Replacements in a minibinder designed against Cmr5

The target was the bacterial CRISPR type III-B/RAMP module-associated protein Cmr5.

Target sequence: MMPNIKTLQVIEQQWLDRVVELAEQTMRSSKVYGKQCKDNHWSLKKECPECRAKTSDILQRAQLSNLQNLANSSDSVKALELFIRYQMGRKEGKGWRYTGNSDSSFGSKVIEDFNQLGKWSEQIARDSGESNPKSVHLWLIRLYCGFLSRWFVALKGGEEEVEAVEEE

Starting binder sequence: QDFDDMSPLEQAAYIMATVAKEFLEEYEGFSPESLFDLFKELLKKVDLGDDDENVDFDSEEFSQAFDKILSELL

The two are predicted to dock like this:
């Protein structure tokens, strides 16, 4: 269910930058946009600067697309949490389990951010008179997942330009 | 039984049952059946990218594996 027009205006005018920043902070701290070599050295490079071994992506872009698609098609926040926890258990879920420079995995940080968006949704619903805070919570999660994908691309993409220049 | 020795279907059921147990312990308003149904609907909406292993989440074999593993975990 979609929030009413007054609520959408409050989000756009007073909360949108915070949602963008929350997604940015999680992407930057988790570093899942980067790559690892066989010895687990992090970099943005196709070859590890320390050992010259080939690197591979920590998280695949498609995994964020899956989350975004589910967020846009699901009416249940708990279902999205369930999905993330399932991904963390899979062999292919290494990116979701990646900690970067923190004690928390990327998957755990995304779930924590969903909870933070829930707290904001309660405040937004009070401020705008929205009768259903869950509709606000889902709307914020959908925005957040979109920003998470955009920050992933932005932080990863600078490396591609550098490598293209160096190949000249 | 070691996880790596399980079939792809058993591995998926084990992960799903483990997460379901955690949800049942952490949240109210869920049952094993409701969590299983919720998982199935979610996983139908995504491409998990497994080249050799398309687990049929609608099969009786899968539901029986989920139920068995969850009952052992609880």

All structures here were computed, and each effect on binding reflects a prediction about the interface rather than a measurement.

The first variant combined Ser31Thr, in a binder loop with no lasting target contact, and Phe39Met, in the second helix, where the phenylalanine lay against the target's Leu82 and Tyr86. With both, predicted affinity rose, and the pair was kept. Met39 touched the same two residues and Thr31 stayed clear. A flexible nonpolar chain may have fitted more easily than a rigid ring, though the two replacements were not separated.

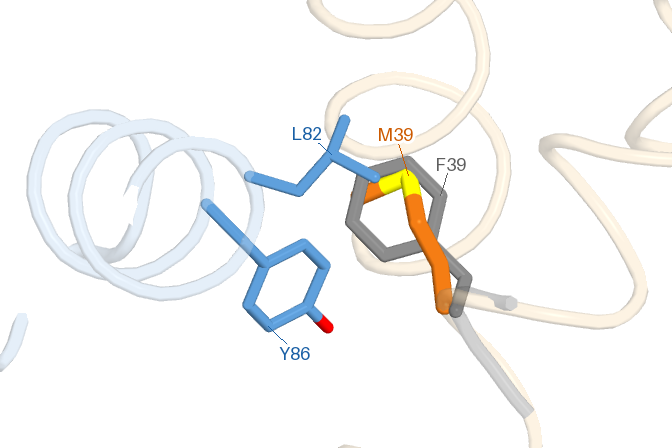
Phe39Met beside the target's Leu82 and Tyr86, with the old side chain gray, the new one orange and target residues blue. Throughout, dashed lines are the polar contacts of just the one model drawn; the text goes by what most predictions agree on, which may be fewer bonds.

Next came Val19Gln and Leu43Ile. Val19, in the binder's first helix, touched the target's Arg85, and Leu43, in the second, touched Tyr86. Swapped into the best design so far, they badly impaired modelled binding. Both contacts survived, but the binder's Leu35 and Leu38 lost the target's Leu82. A polar amide near that leucine, or a beta-branched side chain in the helix, may have disturbed the packing.

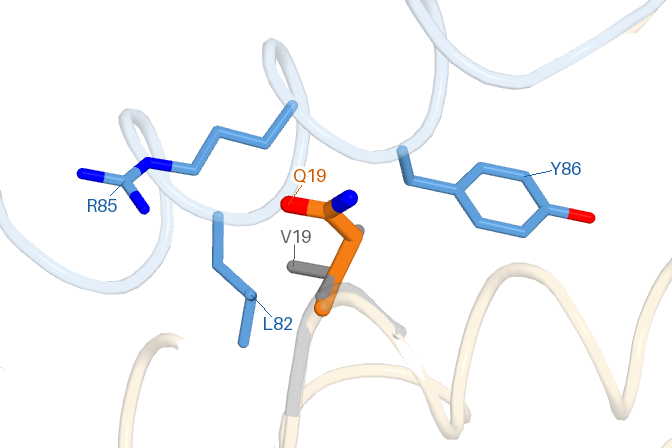
Val19Gln with the target's Leu82, Arg85 and Tyr86.

Leu38Met, Leu43Met and Glu53Ser followed. In the second helix, Leu38 rested on the target's Ala79 and Leu82, and Leu43 on Tyr86, while Glu53 sat in a loop without steady contact. Incorporating the three boosted predicted affinity, and all were carried forward. Each methionine kept the old contacts and added one, Met38 to the target's Lys78 and Met43 to Phe83. Their longer reach plausibly helped, although a contribution from Ser53, still out of contact, could not be excluded.

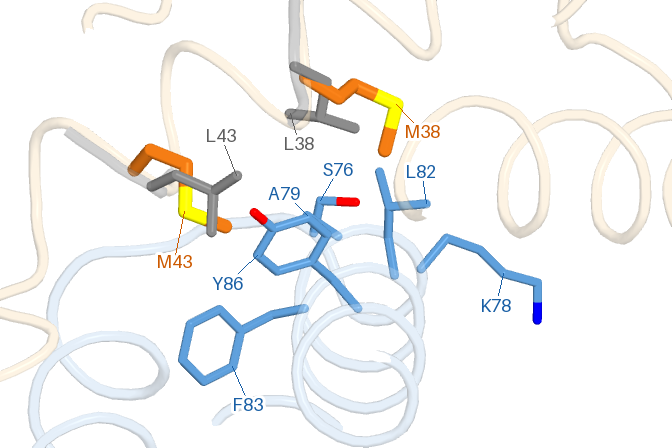
Leu38Met and Leu43Met with the target's Lys78, Ala79, Leu82, Phe83 and Tyr86.

Another variant carried Tyr27Glu, Leu42Glu and Ser53Gln. Tyr27, in the loop after the first helix, lay against the target's Lys78 and Glu81 and hydrogen-bonded to the latter. Leu42, in the second helix, covered Leu70, Ala79 and Phe83, and Ser53 had no regular partner. This sequence was predicted to bind much more loosely. Glu27 formed a salt bridge with Lys78 but lost Glu81, and Glu42 retained only Ala79. Putting a charge on a hydrophobic patch was probably costly.

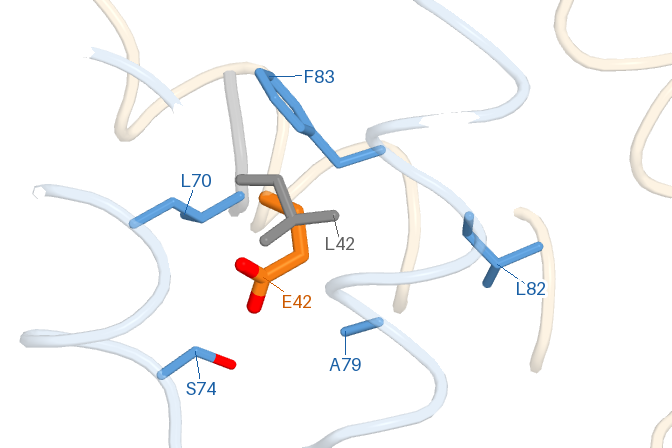
Leu42Glu with the target's Leu70, Ala79 and Phe83.

Ile15Val and Met16Val shortened neighboring side chains in the first helix. Ile15 touched the target's Tyr86, Gly89 and Arg90, and Met16 touched Tyr86. The pair improved computed binding and joined the best design so far. Both valines stayed on Tyr86, and Val15 kept Gly89 while giving up Arg90. Smaller nonpolar groups may have let the helix settle more comfortably, but the contacts alone did not explain the gain.

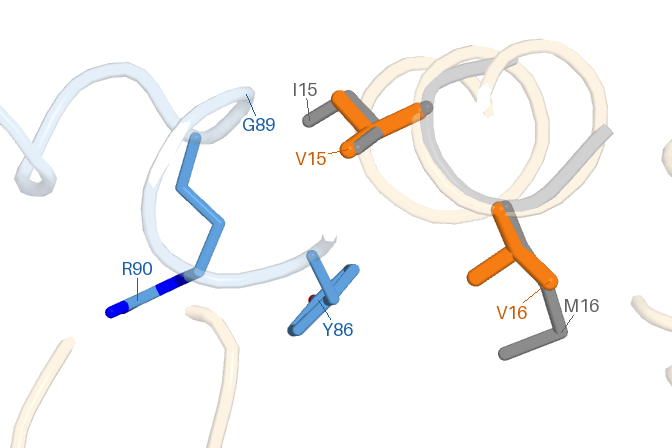
Ile15Val and Met16Val with the target's Tyr86, Gly89 and Arg90.

Tyr27Glu was then tried with Asp4Ile and Asp52Glu, all in binder loops. Tyr27 still held the target's Lys78 and Glu81, Asp4 formed a salt bridge with Lys91, and Asp52 made one with Arg90 and a hydrogen bond to Tyr86. With these replacements, expected affinity fell steeply. Glu27 again paired with Lys78, Ile4 only grazed Lys91, and Glu52 lost its partners despite keeping its charge. One new salt bridge apparently could not repay those losses.

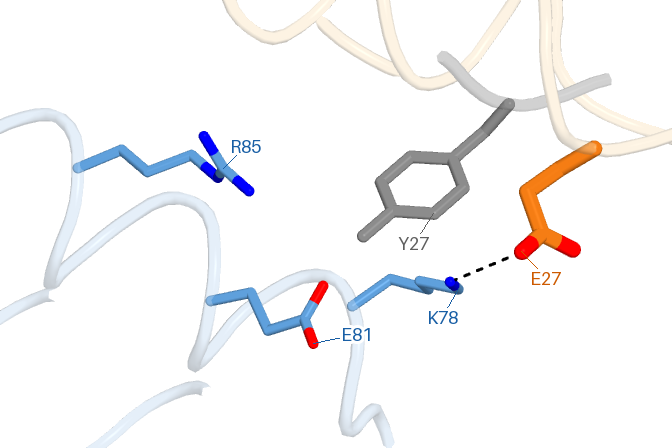
Tyr27Glu with the target's Lys78, Glu81 and Arg85.

Phe30Ala and Val46Ala trimmed two loop residues, Phe30 from against the target's Lys78 and Val46 from Asn66, Leu70 and Phe83. Put into the best design so far, they severely impaired predicted binding. No reliable placement of the binder emerged, so new contacts could not be read. Presumably a methyl group was too small to supply the packing at one or both sites.

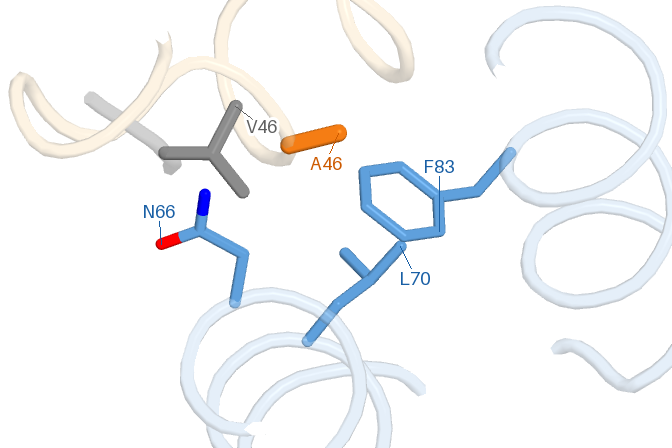
Val46Ala with the target's Asn66, Leu70 and Phe83.

Phe23Tyr was paired with Tyr27Leu. Phe23, in the first helix, lay among the target's Lys78, Glu81, Leu82 and Arg85, with Tyr27 alongside on Lys78 and Glu81. Incorporating the two greatly reduced modelled affinity. Tyr23 hydrogen-bonded to the backbone of Lys78 and Leu82, but neither new residue held Glu81, and the binder's Glu26 lost its salt bridge to Arg85. The added hydroxyl may have displaced the ring, while leucine could not reproduce the hydrogen bond of Tyr27.

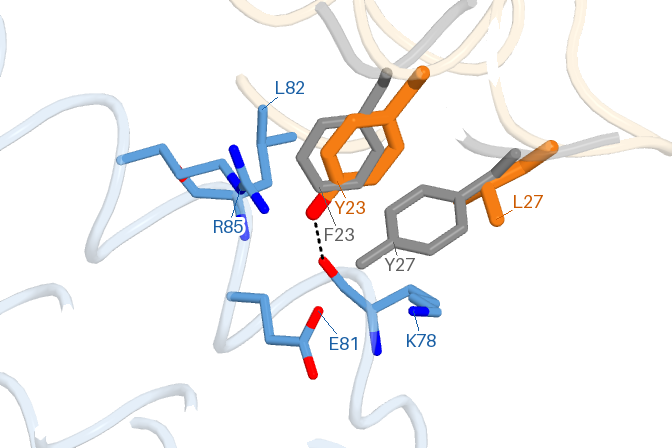
Phe23Tyr and Tyr27Leu with the target's Lys78, Glu81, Leu82 and Arg85.

Val15Thr, Glu22Ile and Asp52Ile came together. Val15 touched the target's Tyr86 and Gly89, Glu22 formed a salt bridge from the same helix to Arg85, and Asp52 engaged Tyr86 and Arg90. The resulting sequence bound far more loosely in the prediction. Thr15 kept its neighbors, and Ile22 and Ile52 lay against Arg85 and Tyr86, respectively. Their salt bridges were gone, as was that of the binder's Glu26, suggesting that nonpolar contact was a poor substitute for pairing with the arginines.

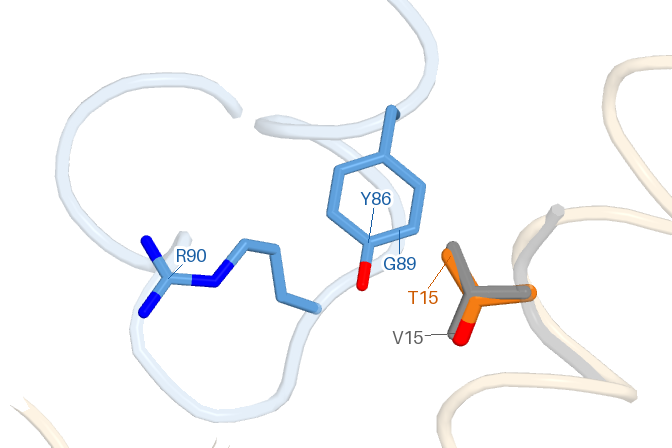
Val15Thr with the target's Tyr86, Gly89 and Arg90.

Leu48Met and Asp51Glu lay in the loop after the second helix. Leu48 only brushed the target's Asn66, Tyr86, Gln87 and Arg90, and Asp51 sat near the similarly charged Glu92. The pair hardly moved predicted binding and was not kept. Met48 settled against Arg90 and Glu51 had no steady contact, so these positions seemed peripheral enough to tolerate conservative replacements.

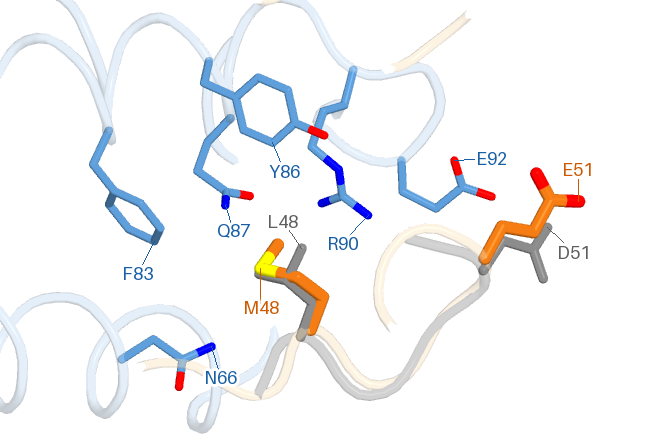
Leu48Met and Asp51Glu with the target's Asn66, Tyr86, Gln87, Arg90 and Glu92.

Val19Asp and Phe23Glu put acids in the first helix, where both old residues touched the target's Leu82 and Arg85, and Phe23 also met Lys78 and Glu81. When the binder carried them, its computed affinity dropped sharply, and its position on the target became uncertain. Despite the basic residues nearby, these sites probably needed nonpolar groups to cover Leu82, which also fitted the result with Val19Gln.

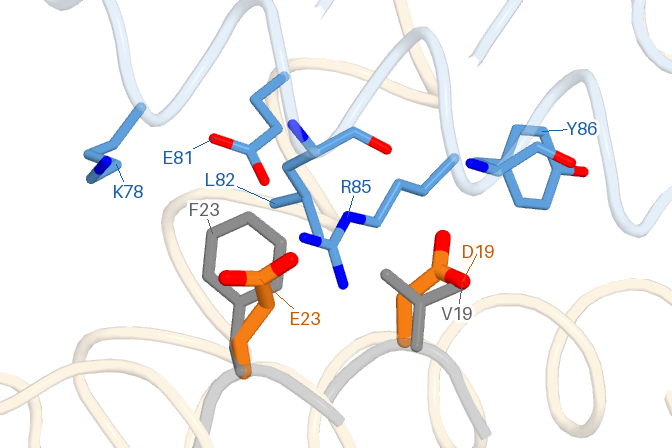
Val19Asp and Phe23Glu, overlaid on the earlier design's pose, with the target's Lys78, Glu81, Leu82 and Arg85.

The next variant contained Glu22Leu, Leu42His and Asp47Gln. Glu22 paired with the target's Arg85, Leu42 now touched Leu70, Ala79, Leu82 and Phe83, and the loop backbone at Asp47 hydrogen-bonded to Asn66. In the best design so far, these replacements heavily impaired expected binding, leaving no trustworthy model of the complex. A polar ring on the hydrophobic patch and the removal of a salt bridge were both plausible causes.

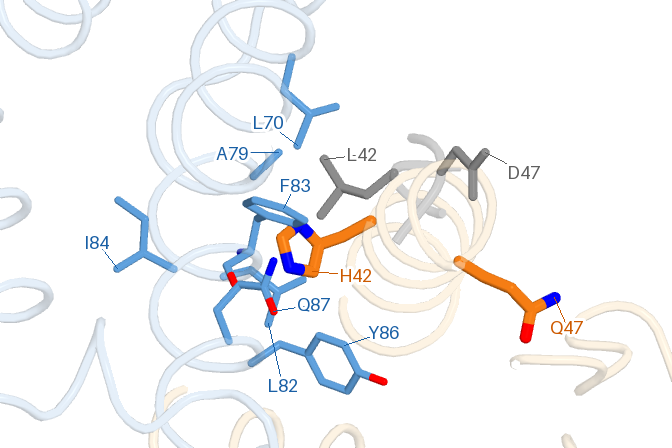
Leu42His and Asp47Gln, overlaid on the earlier design's pose, with the target's Leu70, Ala79, Leu82, Phe83 and Tyr86.

Phe23Tyr returned with Val15Phe, altering the first helix where Phe23 met the target's Lys78, Glu81, Leu82 and Arg85 and Val15 met Tyr86 and Gly89. Incorporating them cut predicted affinity drastically, and the binder could not be placed with confidence. Phenylalanine may have been too bulky at position 15, though tyrosine at 23 had already appeared in one much weaker prediction.

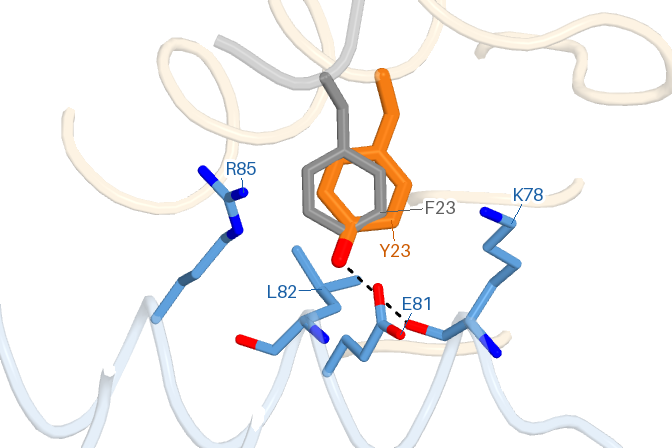
Phe23Tyr with the target's Lys78, Glu81, Leu82 and Arg85.

Leu42Gln was combined with the loop replacements Asp50Glu and Phe57Ile. Leu42 covered the target's Leu70, Ala79, Leu82 and Phe83, Asp50 formed a salt bridge with Arg90 and touched Glu92, and Phe57 skimmed Tyr86. This sequence was modelled as binding much less tightly. Gln42 hydrogen-bonded to the backbone of Ala79 but left Leu82, the binder's Lys45 and Val46 lost Leu70, and both new loop residues fell out of contact. The hydrogen bond seemingly could not offset the lost packing and salt bridge.

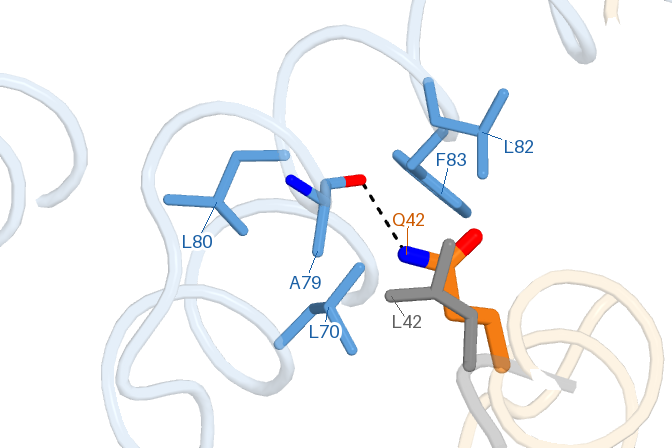
Leu42Gln with the target's Leu70, Ala79, Leu82 and Phe83.

Met38Gln and Leu42Phe altered successive turns of the second helix. Both old residues touched the target's Ala79 and Leu82, with Met38 also reaching Lys78 and Leu42 reaching Leu70 and Phe83. Together the replacements strongly impaired predicted binding. Phe42 kept all of leucine's partners, and Gln38 lost only Lys78. So small a change in contacts explained little, though the ring may have crowded the site, or the amide may have suited its nonpolar surroundings poorly.

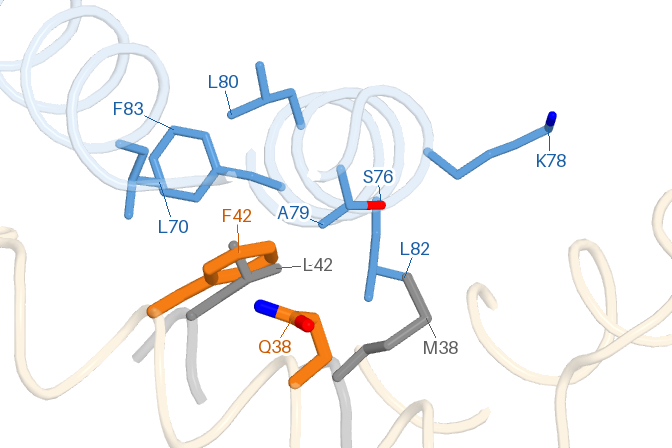
Met38Gln and Leu42Phe with the target's Leu70, Lys78, Ala79, Leu82 and Phe83.

Lys45Asp, Val46Tyr and Asp52Pro changed the end of the second helix and the following loop. Lys45 lay on the target's Leu70 and hydrogen-bonded to the backbone of Ser73, Val46 touched Asn66, Leu70 and Phe83, and Asp52 engaged Tyr86 and Arg90. With all three, expected affinity fell a long way. Tyr46 gained hydrogen bonds to the target's Gln63 and Gln87 but left Leu70, while Asp45 and Pro52 made no lasting contact. The binder's Asp51 took over Arg90 from Asp50, suggesting a rearranged loop, and uncovering Leu70 probably added to the cost.

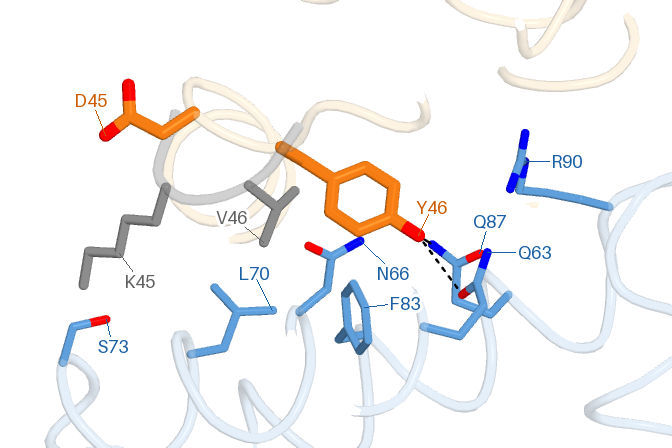
Lys45Asp and Val46Tyr with the target's Gln63, Asn66, Leu70, Ser73, Phe83 and Gln87.

The best design overall carried Ile15Val, Met16Val, Ser31Thr, Leu38Met, Phe39Met, Leu43Met and Glu53Ser. It was predicted to bind far better than the starting design, with a confidently modelled interface.

Final binder sequence: QDFDDMSPLEQAAYVVATVAKEFLEEYEGFTPESLFDMMKELMKKVDLGDDDSNVDFDSEEFSQAFDKILSELL

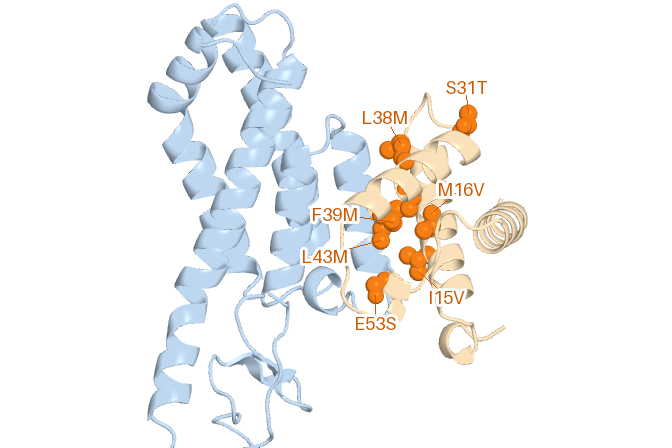
The final complex, with the target pale blue, the binder pale orange and the side chains that differ from the start as orange spheres.

Because replacements always came in groups, the preferences at single positions remained inferences. The predictions favored nonpolar cover, closely matched in size, over the target's Leu70, Ala79, Leu82, Phe83 and Tyr86. On the binder, that meant compact valines at 15, 16, 19 and 46, flexible methionines at 38, 39 and 43, and leucine at 42. Around the target's Lys78 and Glu81 they favored the aromatic Phe23, Tyr27 and Phe30. At the edges, they favored the binder's Glu22 and Glu26 facing Arg85, its short Asp50 and Asp52 facing Arg90, and its Lys45 reaching Leu70 and Ser73.

The predictions argued against polar or charged groups at binder positions 15, 19, 23, 38 and 42, larger rings at 15, 42 and 46, trimming 30 and 46 together to alanine, and removing or lengthening the acids that paired with the target's arginines. New hydrogen bonds and salt bridges did not rescue variants that gave up existing packing.